# Shaping a minibinder against a UspA domain

The target is a bacterial protein containing a UspA domain, a member of the universal stress protein family. The site pairs an exposed strand and its hydrophobic side chains with a neighboring helix rich in charged residues.

Target sequence: MERILVALDPGKTSIWTVVHGLNLARRIRARVHILVVSAPQGAGGAERRLREDLKEEIEALVEEARSEHISVDLYVAFGPYDEEVVKFIKDNKITLLVLGVPLPDTGSSSGKFFDFIEKIRRRVDCRIEIVNEKGVKITSKRSE

The starting minibinder has 84 residues and meets this site mainly through its second helix and first strand.

Starting sequence: SERDELREVIAQAKEVVEASGGDYAVLILLVLDQFLRALDSEGPDSRVRFRIDFGGRKYDLDPRNPKASAKSLRELIAAVEAAQ

The two are predicted to dock like this:
């Protein structure tokens, strides 16, 4: 049975990552876990607006999923993104992690993103699906 | 009922979190709002789960366990008040 995790960092992860995870769950009748990980402290006004925008977007998607009888669990953590994601995967025996490539203008580098993926691969056994900013699956080639 | 008491504790938690003005408030409110929606729309057999990780502690919310959920929320309320 698939247990899907969609992991978000407000302002860096496209909401289309959530749409992808929900569409996958609809196709395979899987349970979806949405984890929002936010920095521990220091949100300014712009970051507050990003969190408010994210709240509205997630609420709309969860309500739509509920009307379609898709089970969606929702979690919020305030801490280091990498550690919260790894901890969640282990605690909930996640089988599939859905990640979005960071938005181009967020100051994130692709090197940091792929370093995070390698960290996950070393620490847990779940499969990883990567989507672009529009929620379209991209291939992360590794010898399968 | 235990579910009615839980709804009252959710309302109290939202009030305390909003009043705190903390930068965590919007995302905690997201979870509380969706937990309440699940209680109202999915019934006592709902298997959806919610969690708030705040101040190094985890506060689990489960529609099938209203007493435990209310306890978690009272502990969250205390933690938010202490962080003031």
């Amino acid at each position: 049975m698939e247990r899907i995790l969609v992991a978000l960092d407000p302002g860096k992860t496209s909401i289309w990552t959530v749409v992808h995870g929900l569409n996958l769950a609809r196709r395979i009748r899987a349970r979806v876990h949405i984890l929002v990980v936010s920095a521990p402290q220091g949100a300014g006004g712009a970051e507050r607006r990003l969190r408010e925008d994210l709240k509205e977007e997630i609420e709309a998607l969860v309500e739509e999923a509920r009307s379609e009888h898709i089970s969606v669990d929702l979690y919020v953590a305030f801490g280091p993104y990498d550690e919260e994601v790894v901890k969640f995967i282990k605690d909930n025996k996640i089988t599939l992690l859905v990640l979005g490539v960071p938005l181009p203008d967020t100051g994130s580098s692709s090197g940091k993103f792929f370093d995070f993926i390698e960290k996950i691969r070393r620490r847990v056994d779940c499969r990883i699906e990567i989507v672009n900013e529009k929620g379209v699956k991209i291939t992360s080639k590794r010898s399968e | 009922s235990e579910r009615d008491e839980l709804r009252e504790v959710i309302a109290q938690a939202k009030e305390v979190v909003e009043a705190s003005g903390g930068d965590y408030a919007v995302l905690i409110l997201l979870v509380l709002d969706q937990f309440l929606r699940a209680l109202d729309s999915e019934g006592p057999d709902s298997r959806v789960r919610f969690r708030i990780d705040f101040g190094g502690r985890k506060y689990d919310l489960d529609p099938r366990n209203p007493k435990a959920s209310a306890k978690s929320l009272r502990e969250l309320i205390a933690a938010v008040e202490a962080a003031q």

All structures and effects on binding here are computed from models of the complex, not measured. Each trial makes replacements in the parent, the best design so far, and is compared with it. Residues belong to the binder unless marked as the target's.

## The contact helix and the paired strand

Trial 1. What do D23→I, V26→E and R51→F do together?

Result: They are predicted to be very damaging. In the parent, D23 hydrogen-bonds to the backbone of target G42 and A43, V26 rests against target R51, E52 and K55, and binder R51 pairs with the target strand. Isoleucine cannot make aspartate's side-chain bonds, but with no reliable model of the complex, the cause stays open.

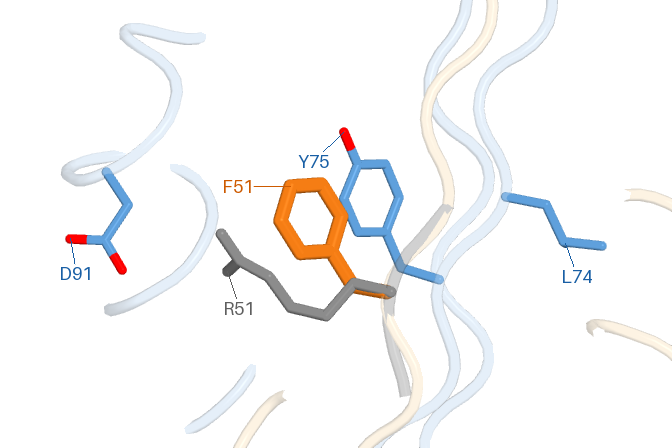
R51→F overlaid on the parent's pose near target L74, Y75 and D91, with the old side chain gray, the new one orange and target residues blue. Dashes in these pictures mark polar contacts in a single prediction; the discussion ignores those that don't recur across predictions.

Trial 2. How does D53→H fare on the first strand?

Result: The variant is expected to be a weaker binder. Histidine keeps the backbone bond to target V76, adds one to target F78, and turns a like-charge approach to target E84 into a hydrogen bond. These apparent gains don't explain the decline, though E42 does lose its salt bridge to target R66.

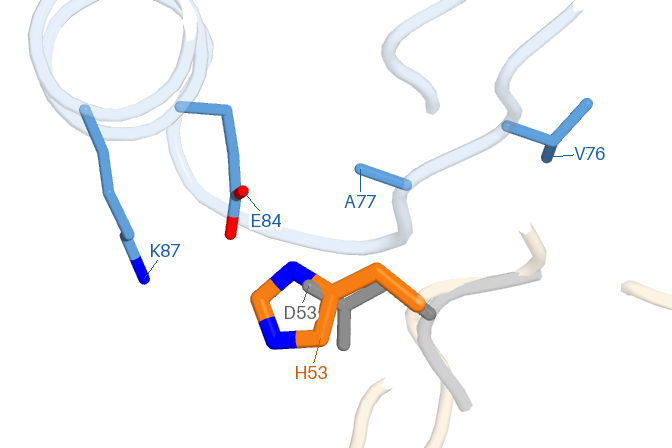
D53→H beside target V76, A77 and E84.

Trial 3. What about Y24→M, Q34→Y and S41→A along the second helix?

Result: This is a far poorer predicted binder, with no dependable pose. The parent's Y24 lies against target F78, while Q34 nestles against target E59 and L74 and hydrogen-bonds to target R66. Tyrosine may be too bulky at 34, though its effect isn't isolated.

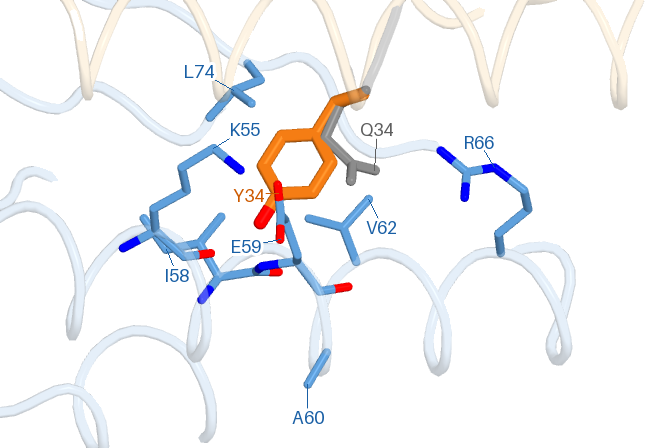
Q34→Y overlaid on the parent's pose near target E59, R66 and L74.

Trial 4. What follows from V26→P, E42→G and R47→E?

Result: The set is computed to be strongly unfavorable. Proline touches target L50 in place of valine's three partners, glycine gives up the salt bridge to target R66, and D23 and L27 lose contacts with target R51. E47 trades a backbone bond to target R31 for a salt bridge, apparently too little compensation.

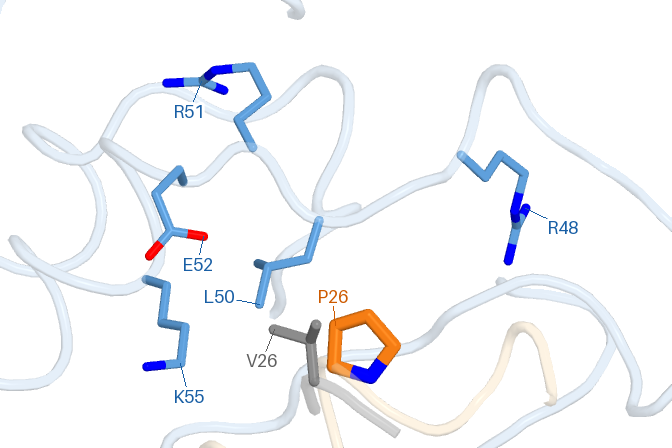
V26→P near target L50, R51, E52 and K55.

Trial 5. How do D23→I, E42→V and R51→K compare with the parent?

Result: A much weaker binder is expected. K51 preserves the strand pairing, but I23 leans on target Q41 instead of bonding to target G42 and A43, and V42 loses target R66. Removing the two acidic groups is the likelier cause.

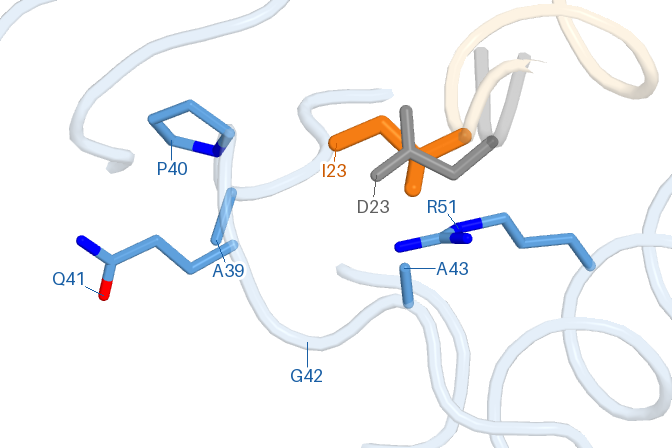
D23→I beside target Q41, G42, A43 and R51.

## The helix face and its charged borders

Trial 6. What happens with V31→L, R49→K and K58→E?

Result: The combination is predicted to be severely damaging, and the binder cannot be placed reliably. In the parent, V31 sits on target L74 and V76, R49 makes backbone bonds to the target strand, and K58 pairs with target D91. Crowding at 31 or charge repulsion at 58 could contribute.

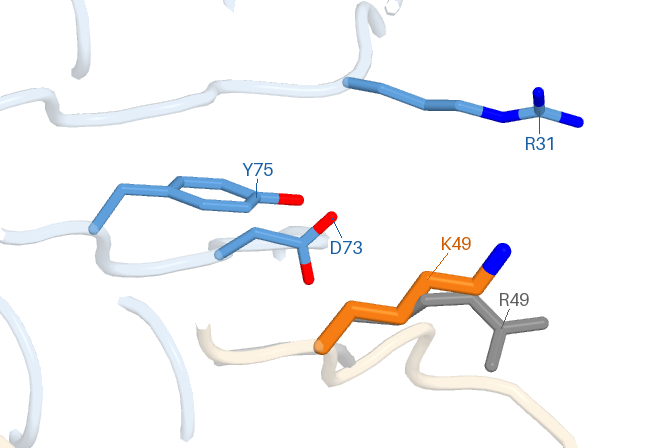
R49→K near target R31, D73 and Y75.

Trial 7. Where do G22→K, L30→I and D33→I lead?

Result: They give a far poorer predicted binder of uncertain pose. The parent's G22 only grazes target R48, but L30 fits among target K55, I58, E59 and L74, and D33 forms a salt bridge with target K55. The isoleucines change the shape of one and remove the charge of the other, and either might matter.

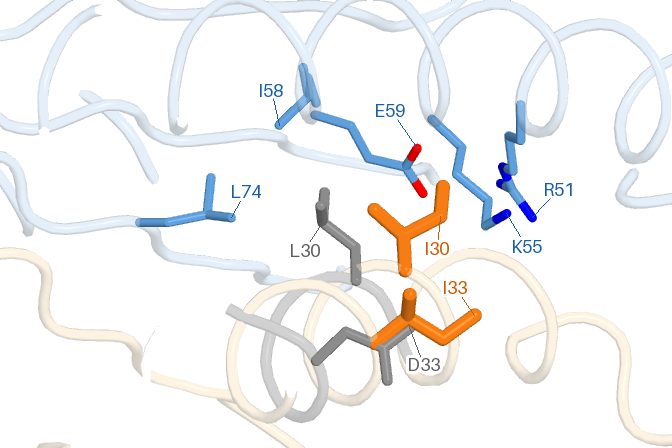
L30→I and D33→I near target K55, I58, E59 and L74.

Trial 8. What is the effect of V26→L, D33→Y and R37→A?

Result: It is computed to be highly unfavorable. The replacements enlarge one packing residue and remove the charges that paired D33 with target K55 and R37 with target E63. Losing both bridges may hurt, but no trustworthy structure is available to check.

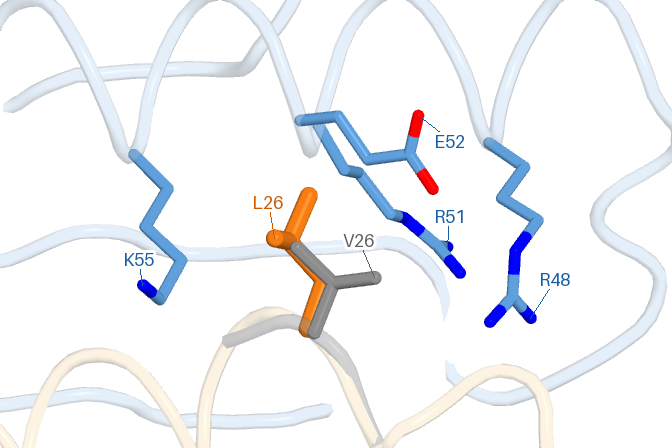
V26→L overlaid on the parent's pose near target R48, R51, E52 and K55.

Trial 9. What does R49→V do alone?

Result: It is predicted to be very damaging. Valine keeps the backbone bond to target D73 but loses the pairing with target L74, and E42 parts from target R66. Although valine generally suits strands, here it seems to disturb how the backbones meet.

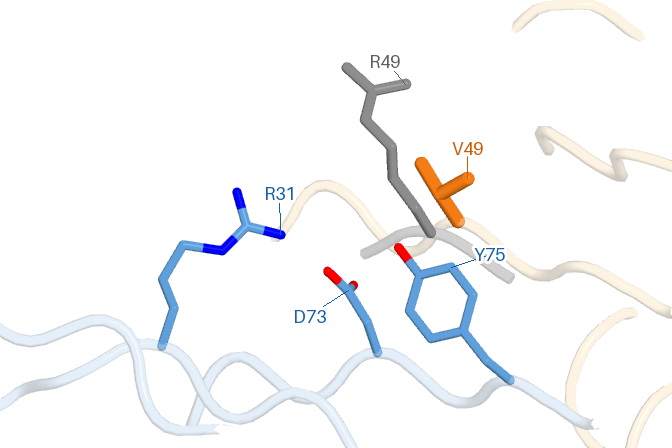
R49→V beside target R31, D73 and Y75.

Trial 10. How do Q12→E, V26→P and R37→K fare?

Result: This variant is expected to be a weaker binder. Position 12 stays off the interface, and K37 retains the bridge to target E63. Proline again loses valine's packing while D23 and L27 lose contacts with target R51, suggesting that it unsettles this end of the helix.

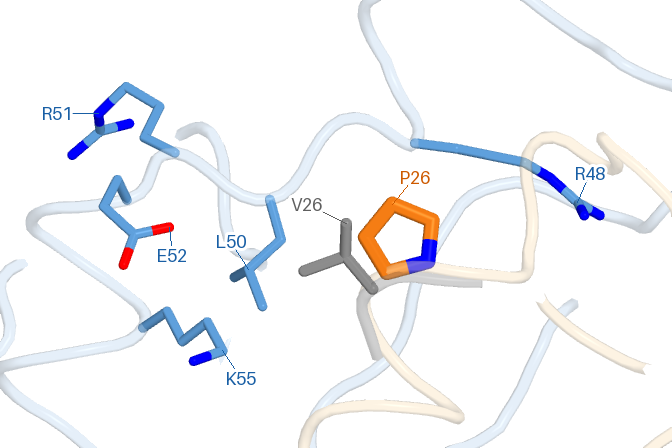
V26→P among target R48, L50, R51 and K55.

Trial 11. What comes of L30→M, V31→A and Q34→N?

Result: The trio is computed to be strongly unfavorable, with no convincing pose. All three parent residues touch target L74. Making one more flexible and shortening the other two may loosen that shared packing.

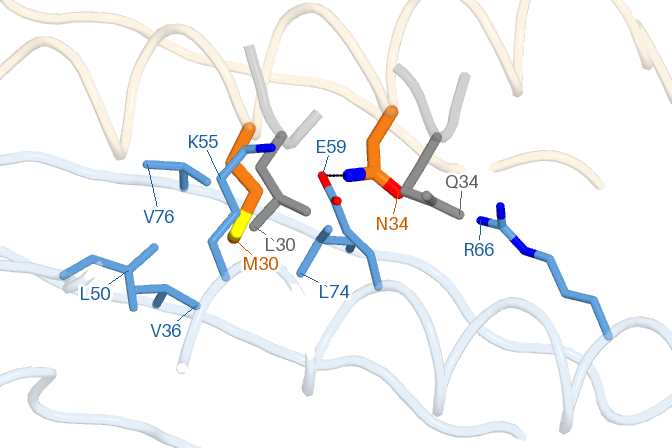
L30→M and Q34→N near target K55, E59, R66 and L74.

Trial 12. And L27→M, E42→K and R49→Y?

Result: They make a much poorer predicted binder. The parent's L27 lies against target V36, R51, V76 and F78, and lysine at 42 would bring a positive charge toward target R66. The new pose is too uncertain to separate these changes from the one on the strand.

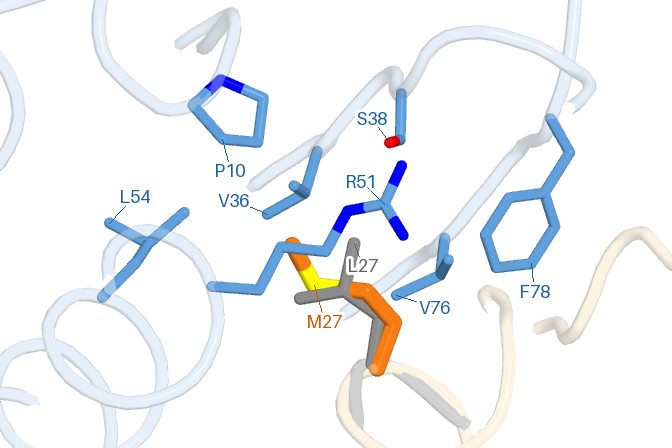
L27→M overlaid on the parent's pose near target V36, R51, V76 and F78.

Trial 13. What does S41→N do near the end of the second helix?

Result: It is predicted to be tolerated, with little change, and the parent stays. Both side chains only brush target R66, so there is probably little to gain or lose.

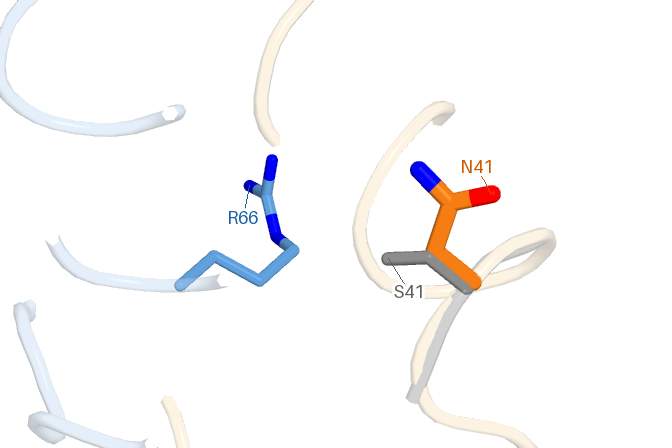
S41→N beside target R66.

Trial 14. How does the design respond to L30→G?

Result: It is expected to be a far weaker binder. Leucine's contacts with the target helix and strand vanish, and the binder adopts another pose, with G30 just skimming target V101. Glycine both removes the side chain and tends to destabilize helices, and either effect could be responsible.

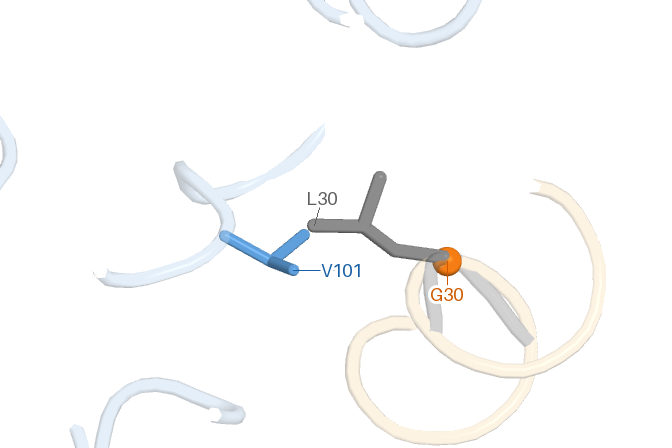
L30→G near target V101, with the parent overlaid on the new pose.

Trial 15. What about L30→Y, V31→T and R49→I?

Result: Together they are predicted to be severely damaging. All three positions leave target L74 as the binder relocates: Y30 meets target F114 and E118, T31 meets target I138, and I49 pairs with target K141. The larger ring and added polar groups may fit the original site badly.

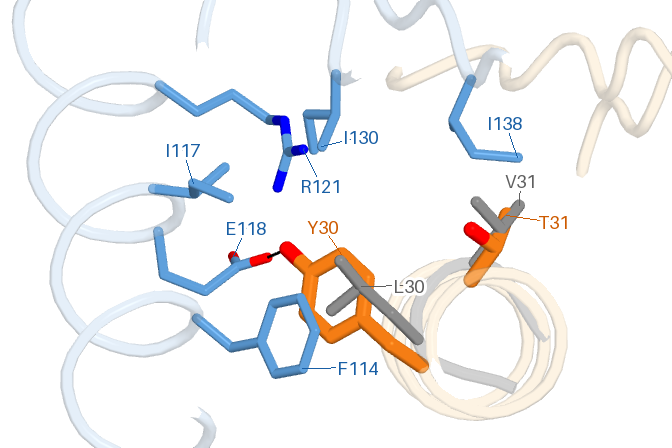
L30→Y and V31→T near target F114, E118 and I138, with the parent overlaid on the new pose.

## The first helix and the interface rim

Trial 16. What does V9→A do in the first helix?

Result: It is predicted to be advantageous, and this design becomes the parent. Neither residue makes lasting contact with the target, and D23 even loses its bond to target G42. The contacts don't explain the gain, which might come from packing within the binder.

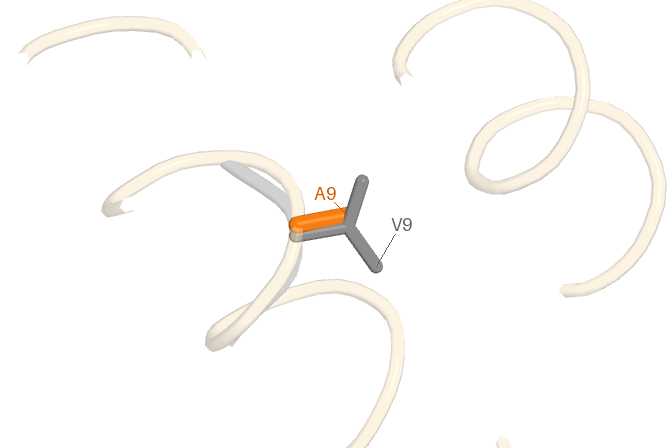
V9→A, with no target residue close enough to be drawn.

Trial 17. How do R47→N, V48→A and R49→K fare where the loop enters the first strand?

Result: The variant is a better predicted binder and becomes the parent, carrying A9 with it. N47 keeps the backbone bond to target R31 and adds a hydrogen bond to target S71, which V48 used to lie against. The smaller A48 makes only glancing contacts. K49 retains both backbone bonds and now rests against target D73, while D23 regains target G42. A closer polar fit may help, but no single replacement can take the credit.

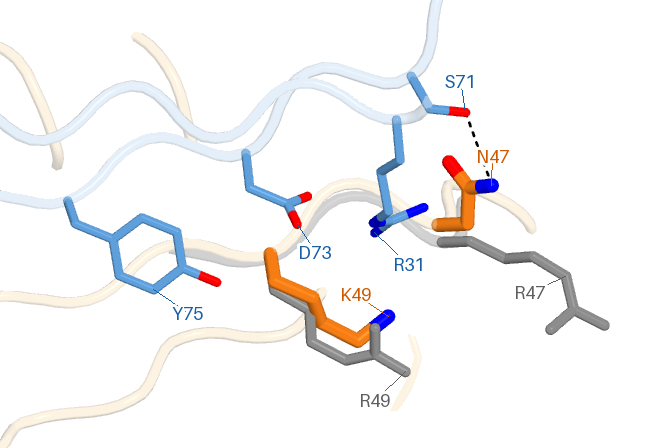
R49→K and R47→N near target R31, S71, D73 and Y75.

Trial 18. What does L29→H do on the second helix?

Result: It is computed to be roughly neutral and is not carried forward. Histidine, like leucine, scarcely reaches target K55. Packing is lost between D23 and target G42 and between Q34 and target V62, at no evident cost.

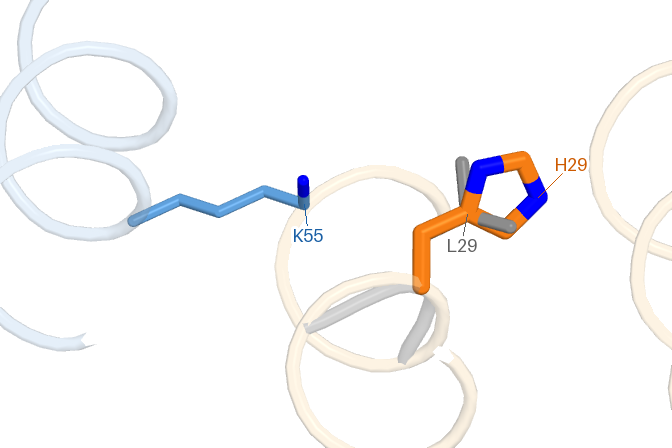
L29→H beside target K55.

## The whole interface

The best design overall comes from trial 17. It carries V9→A, R47→N, V48→A and R49→K, has a confidently modelled interface, and is expected to be a stronger binder than the start.

Final sequence: SERDELREAIAQAKEVVEASGGDYAVLILLVLDQFLRALDSEGPDSNAKFRIDFGGRKYDLDPRNPKASAKSLRELIAAVEAAQ

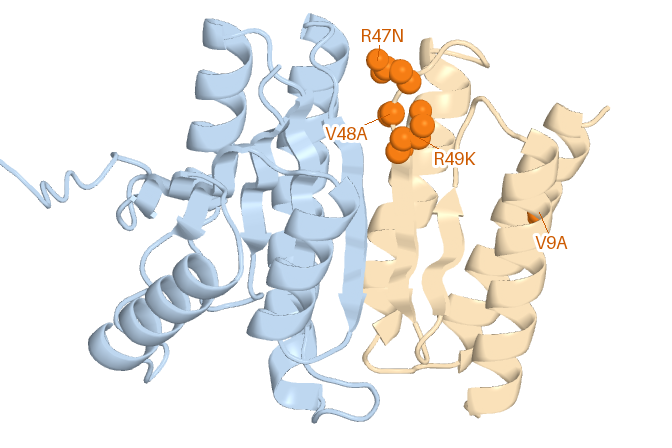
The final complex, with the target pale blue, the binder pale orange and side chains that differ from the start as orange spheres.

The predictions favor a helix with a closely fitted hydrophobic face. Y24, L27, I28, L30 and V31 cover the patch formed by target L74, V76 and F78, while V26 lies against the target helix. Leucine at 30 has the most direct support, since the other positions were changed only in groups or, for I28, never.

Around that face, the favored designs keep complementary charges: D33 for target K55, R37 for target E63 and E42 for target R66. D23 and Q34 add hydrogen bonds. Positions 49, 51 and 53 pair with the target strand through their backbones, and a long, basic side chain at 49 preserves that pairing where valine does not. The best combination has lysine there, preceded by asparagine and alanine, with alanine at 9 away from the interface.

The predictions argue against glycine at 30, valine at 49 and histidine at 53. Less directly, they discourage proline at 26 and removing the acidic side chains at 23, 33 and 42.